# Side-chain replacements in a minibinder against a DUF2064 protein

The target was a DUF2064 domain-containing protein from Acidimicrobiia.

Target sequence: MHLTIIAKTPEPGRVKTRLCPPCTAKQAAEIAAAALADTVDAIDATVGVSPWVGLVRRVLLLDGRADEWIPDGYDVVTQRGDGLAERLANGFADLGPGVVVGMDTPVAGRWLGEALRTVAAGCDAIGLASDGGFWVIGLATIDPQVFERIPMGESHTGLAQLRRLHRLCRPVRMLPMTRDLDDVNDLRDHARSDEPGRLATVARSVVDRLG

Starting binder sequence: SNYYSSPQEMAMHNAGSEQAFRIIDKNKGKLTDDQVKNARKKLKEILFDKDYFDKLQDIFKEVKRLSQ

Predicted complex (target, then binder):
Amino acid sequence: MHLTIIAKTPEPGRVKTRLCPPCTAKQAAEIAAAALADTVDAIDATVGVSPWVGLVRRVLLLDGRADEWIPDGYDVVTQRGDGLAERLANGFADLGPGVVVGMDTPVAGRWLGEALRTVAAGCDAIGLASDGGFWVIGLATIDPQVFERIPMGESHTGLAQLRRLHRLCRPVRMLPMTRDLDDVNDLRDHARSDEPGRLATVARSVVDRLG
Amino acid sequence: SNYYSSPQEMAMHNAGSEQAFRIIDKNKGKLTDDQVKNARKKLKEILFDKDYFDKLQDIFKEVKRLSQ
């Protein structure tokens, strides 16, 4: 069983471009890097305690170059395919049953243990994002039909994915909905939060400089 | 029997409805008050419809079209 982050290398111009404007490309990359680092911390906290110790493969499913910053104990696997749907399908085909989480919702990391328990019990897991996608998906069995022709990057992506799981008659547990970090309003919400971590700190710094 | 034939189906419909309300709310500045009211009314009308997911996708597509 794996717990995998699907991510892009946080480089200026490649990540969080909907923050620009008002953010610079460098600021958006710093925000993405902070979110990724907080997600890594959430995964480590989850699999570092019973019952998961030594039982969960930690994976970074990466689009982009692997820089010197690679978290200890993570396998780096290159995303394969054209578009996110194919990349998710190929990711699960390569990795087997497990949980894939995005890099944009580290606050939702407290639900990753529930995702692992759900998949270990033979049930899929999914959490919808308030922007129209999903922040996490866990598959107990591998079937390429799960992601086939799912419209990624759309306001109805999460519903299309949920409808697909339903139509395939897969047992599914819904995880709590969370807010993705997609636009400047999401960034301002993170800046107002009193959550600990790198994302909240960087969000406050960036928002302060925007005025 | 009914539209919510299992706890899983009920949970899926509730999550989909919650996401739809959040997307409508995120677009309020780009929609008229009447457009927001109409989208929410349509969403409530389909809550127990056997074609819920298809009709929900249609609502999402219309909200996106109107917000452009």

All structures and binding outcomes described here were predicted by computation rather than measured.

## 1. E9Y

E9Y was predicted to be affinity-neutral relative to the starting design, which remained the reference, meaning the best design so far. In the binder's first helix, glutamate and tyrosine both rested against target H166. Binder Y3 also reached that histidine, while binder R22 lost contact with target S130 and binder K26 lost its salt bridge to target D183. These changes may have offset one another.

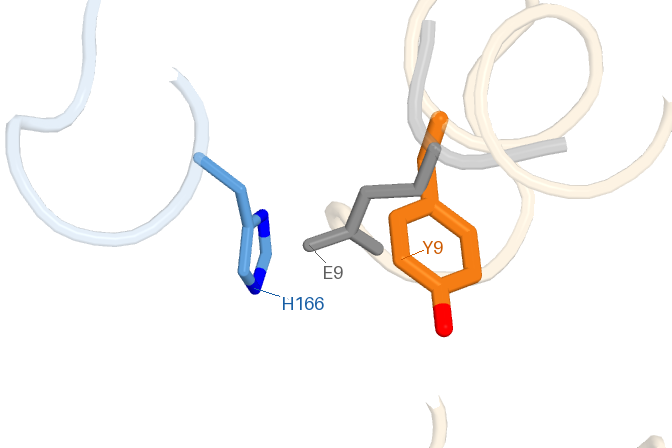
E9Y beside target H166, with the old side chain in gray, the new one in orange and the target in blue. Only one of the repeated predictions is pictured each time, with dashes for its possible hydrogen bonds; the text follows the consensus of the predictions, so the two can differ.

## 2. Q57I

Modeling suggested that, with Q57I, the binder gained affinity for the target. Glutamine, in the binder's third helix, had touched only target H156. Isoleucine kept that contact and extended it to L159, A160 and R163 on the adjoining target helix, so its branched hydrocarbon probably suited this partly nonpolar surface better than an amide did.

Elsewhere, binder E9 gained a hydrogen bond to target H166, while binder R22 and I23 lost touch with target S130 and G132, respectively. This variant became the reference.

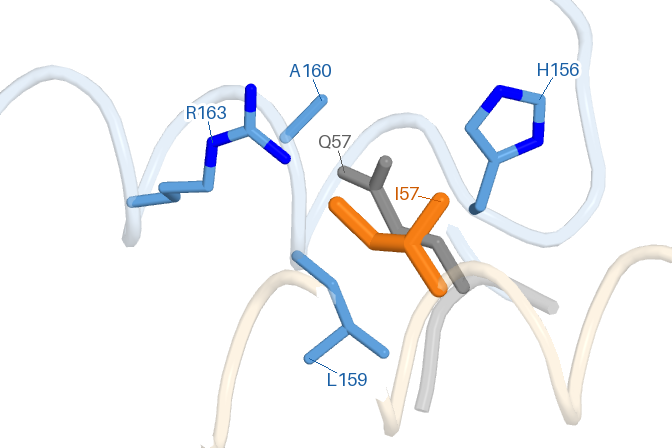
Q57I with target H156, L159, A160 and R163.

## 3. M12V

For the M12V variant, the predicted strength of binding shrank. Methionine had stretched from the first helix to target L162, H166 and M174, and the shorter valine no longer reached H166. Hydrogen bonds from binder Q8 to the target V172 backbone and from binder E9 to target H166 also disappeared. A long, flexible side chain seemed better able to span this patch, and M12 was kept.

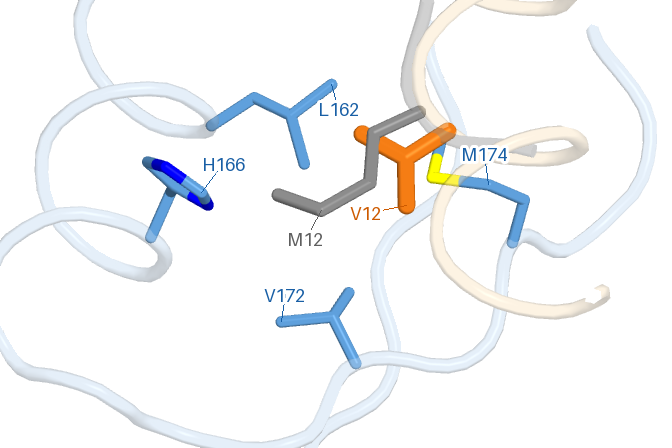
M12V among target L162, H166, V172 and M174.

## 4. Q19I

The Q19I variant was expected to bind far more loosely than the reference. Glutamine in the first helix had lain against target L128, G132 and M177 and hydrogen-bonded to the backbone of target loop residues A129 and G133. The variant could not be placed reliably on the target, leaving its contacts unknown. An isoleucine side chain cannot form hydrogen bonds, so the replacement plausibly removed a polar anchor. Q19 stayed.

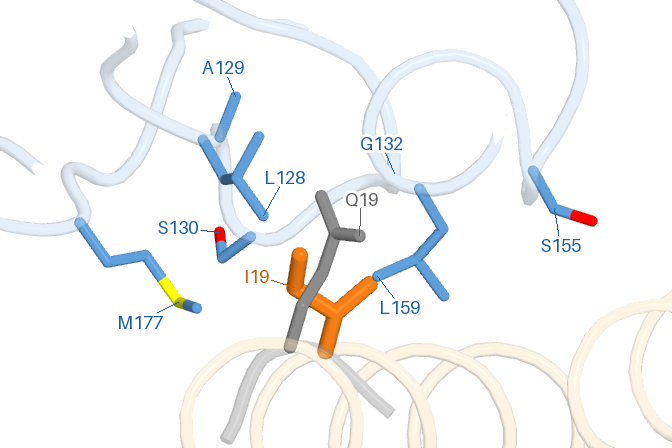
Q19I with target L128, A129, S130, G132, S155, L159 and M177.

## 5. L56A

The takeaway for L56A was that predicted binding improved greatly. Leucine and alanine at this third-helix position both touched target L159, so the contacts alone did not explain the gain. Perhaps leucine crowded the interface, whereas the small, helix-favoring alanine let the surfaces settle together. The reference now carried L56A/Q57I.

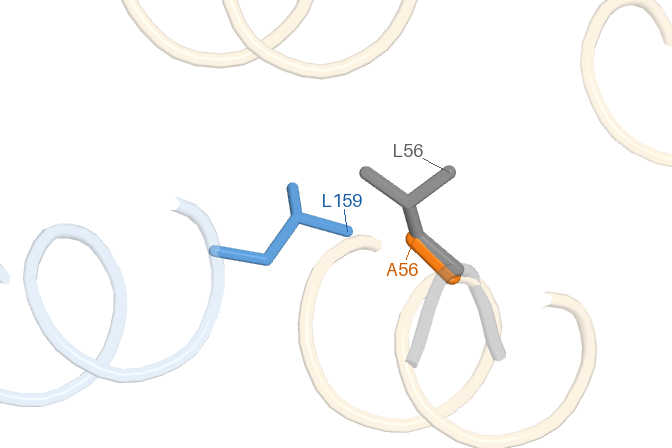
L56A next to target L159.

## 6. E18Y

According to the prediction, the E18Y variant bound the target far worse than the reference. Both side chains met target M177 from the first helix, so the aromatic ring found no additional partner. Meanwhile, binder Q8 lost its hydrogen bond to the target V172 backbone, and binder K61 lost contact with target H156. Such widely separated losses could mean that the added bulk or missing charge shifted the binder's seating. E18 was retained.

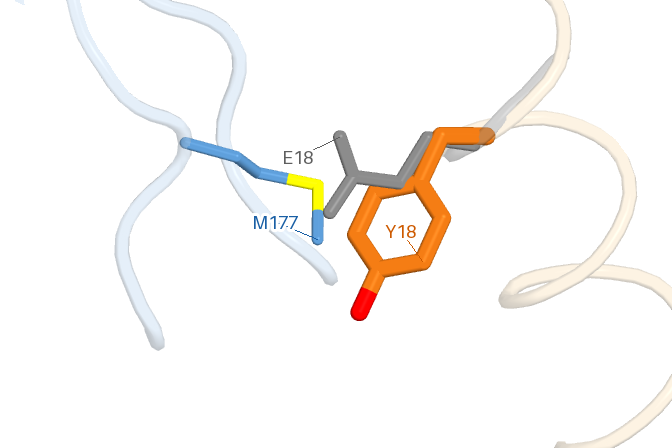
E18Y next to target M177.

## 7. F60L

F60L was predicted to be affinity-enhancing. Phenylalanine in the third helix had contacted target S155, H156 and L159, and leucine kept H156 and L159 while giving up S155. A smaller, still hydrophobic side chain may have fitted more comfortably than the rigid ring, even though it reached less of the target. The reference became L56A/Q57I/F60L.

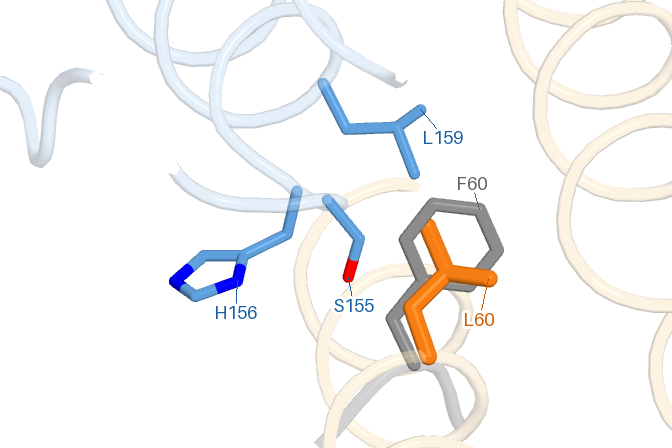
F60L with target S155, H156 and L159.

## 8. A39L

Modeling suggested that the binder retained its affinity after A39L. Neither residue at this second-helix position made lasting contact with the target, so the extra hydrophobic bulk apparently added nothing to the interface. Binder I23 lost its contact with target G132 at no evident cost. The reference was unchanged.

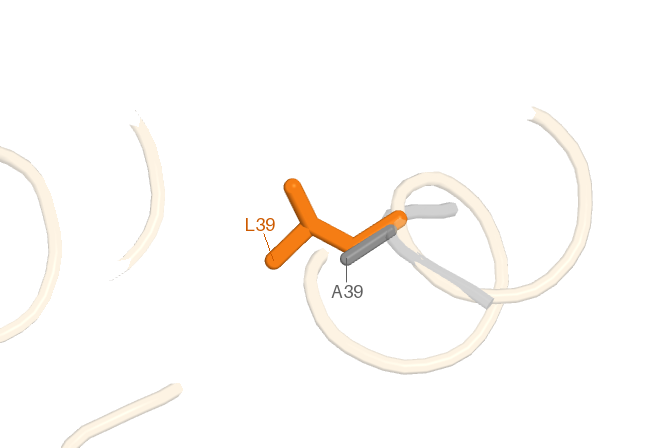
A39L, with no target residue near enough to be drawn.

## 9. A11L

For the A11L variant, the computed strength of binding persisted. Alanine in the first helix only grazed target M174, and the longer leucine did no more, suggesting a position at the rim of the interface. The hydrogen bond between binder E9 and target H166 was lost. The replacement was not carried forward.

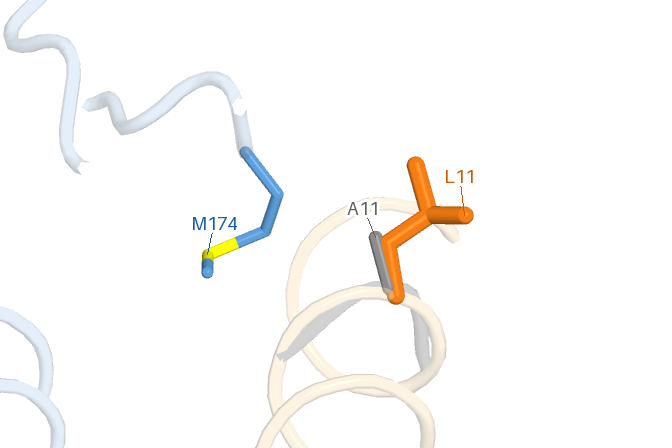
A11L near target M174.

## 10. D54Q

The D54Q variant was expected to bind on a par with the reference. Aspartate in the third helix had formed salt bridges with target R163 and R167, whereas neutral glutamine merely brushed R163. Binder I23 and I57 also lost contact with target G132 and R163, respectively. Exposed salt bridges often contribute little because water competes for the charges, which may explain this tolerance. D54 stayed.

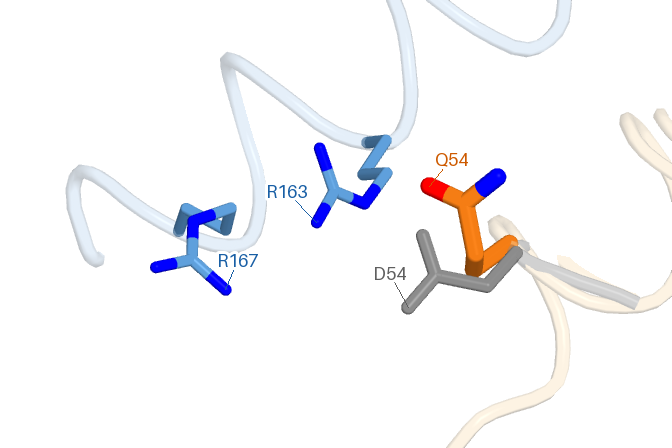
D54Q with target R163 and R167.

## 11. G29D

With G29D, predicted binding held steady. Neither glycine nor aspartate at this first-helix position engaged the target consistently, so the new charge probably lay too far away to matter. Binder E9 again lost its hydrogen bond to target H166 without apparent penalty. The reference kept G29.

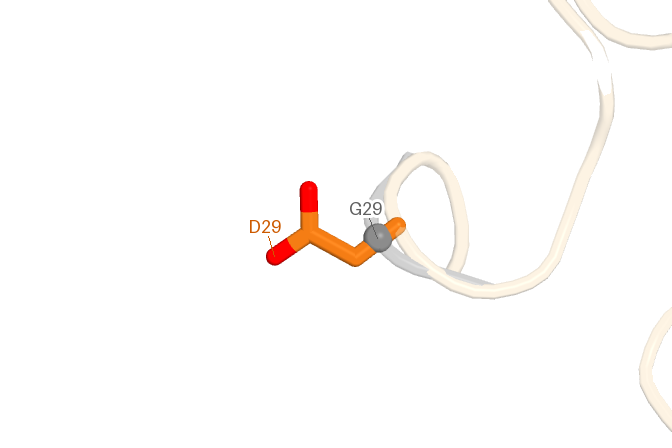
G29D, with no target residue close enough to show.

## 12. E9I

According to the prediction, the E9I variant bound about as well as the reference. Isoleucine still leaned on target H166 but could not reproduce glutamate's hydrogen bond, and binder I23 lost contact with target G132. Together with E9Y, this suggested that binder position 9 needed neither a charge nor that bond. Glutamate remained in place.

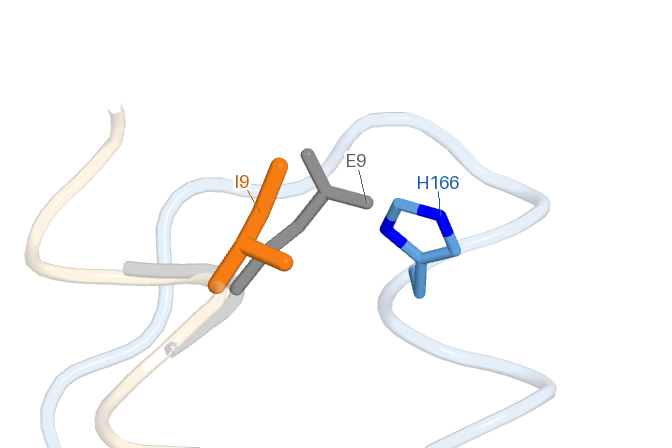
E9I beside target H166.

## 13. N2S

N2S came out as affinity-neutral in the prediction. The position lay in a loop at the binder's N-terminus, where neither asparagine nor serine held any persistent contact with the target. Exchanging small polar residues there presumably left the interface undisturbed, and the reference stood.

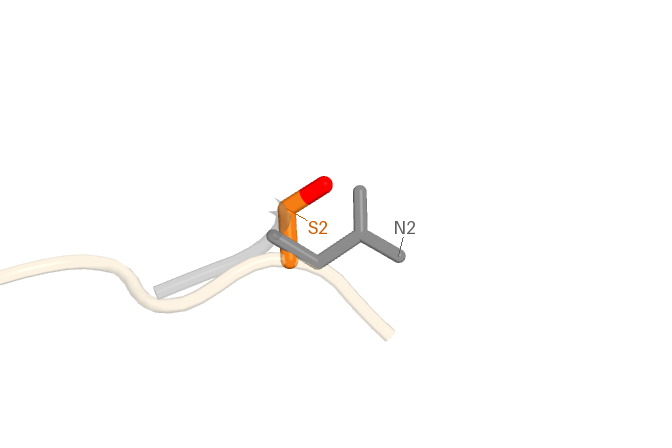
N2S, with no target residue within drawing range.

## 14. Q8E

Modeling suggested that the binder kept its affinity with Q8E. Glutamine in the first helix had hydrogen-bonded to the backbone of target R170 and V172 and nestled against target P171 and V172. Glutamate, whose charged side chain cannot donate hydrogen bonds, only skimmed V172. These bonds therefore seemed dispensable, although the contacts did not reveal why. The replacement was not adopted.

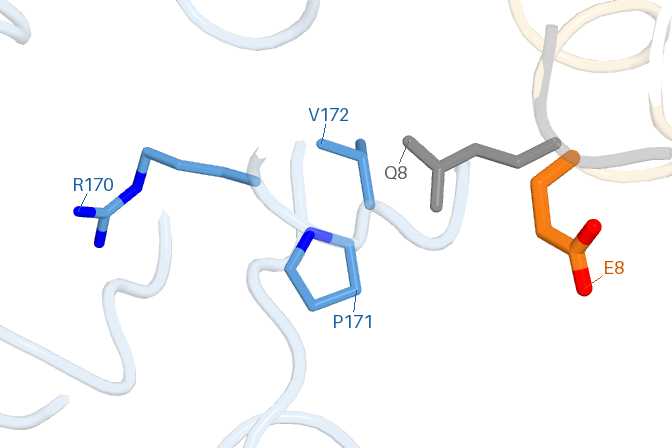
Q8E with target R170, P171 and V172.

## 15. I23L

For the I23L variant, predicted binding strength stayed about level. From the first helix, both isomers touched target D131, G132 and S155, suggesting that these loops tolerated either branching pattern. Binder K26 gained a hydrogen bond to the target S130 backbone without clear benefit. The reference kept I23.

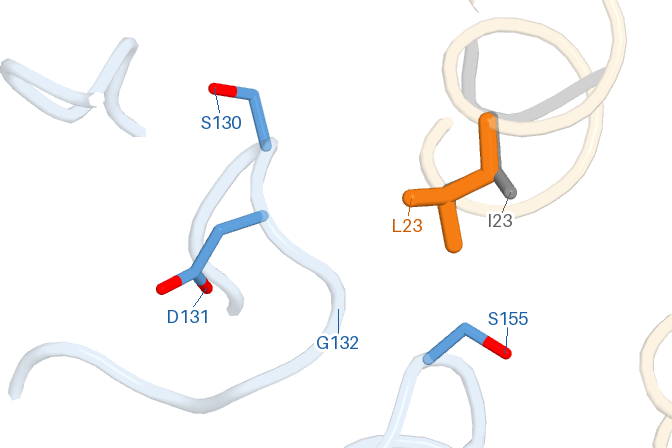
I23L with target S130, D131, G132 and S155.

## 16. F53I

The F53I variant was expected to bind much more weakly than the reference. Phenylalanine in the third helix had lain across target L162, R163 and H166. No trustworthy bound arrangement emerged for the variant, so its contacts could not be read. Isoleucine is also hydrophobic, which suggested that the ring's reach and flat shape mattered. F53 was kept.

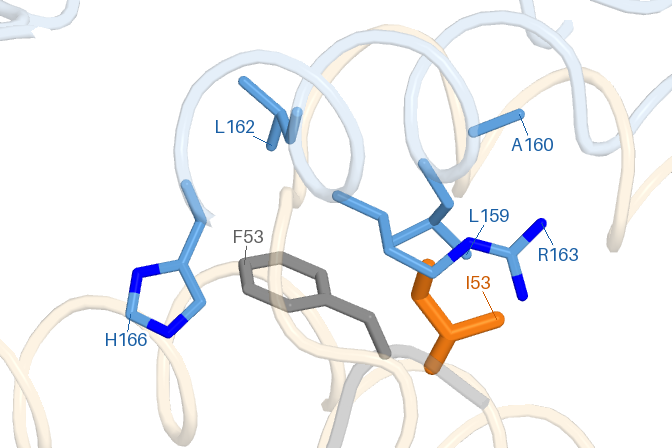
F53I, laid onto the earlier design's pose, with target L159, A160, L162, R163 and H166.

## What the predictions favored

The best design was L56A/Q57I/F60L. It had a confidently modeled interface and was predicted to bind far better than the start.

Final binder sequence: SNYYSSPQEMAMHNAGSEQAFRIIDKNKGKLTDDQVKNARKKLKEILFDKDYFDKAIDILKEVKRLSQ

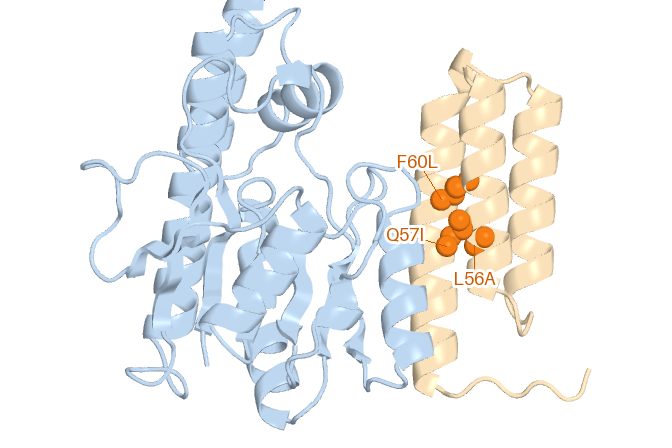
The whole final complex, with the target in pale blue, the binder in pale orange and side chains that differ from the start as orange spheres.

The binder's first and third helices carried the interface. In the first, the predictions favored glutamine at 19 to bond with the target's loop backbone, a long methionine at 12 to span target L162, H166 and M174, and glutamate over tyrosine at 18. In the third, they favored an aromatic F53 against the target helix and compact nonpolar side chains around target L159: alanine at 56, isoleucine at 57 and leucine at 60.

The replacements tried at binder positions 2, 8, 9, 11, 23, 29, 39 and 54 made little predicted difference, even when hydrogen bonds or salt bridges were lost. The models argued against shortening binder M12, placing a bulky ring at 18, removing the amide at 19 or the ring at 53, and presenting the target's L159 patch with excess bulk at 56 and 60 or a polar amide at 57.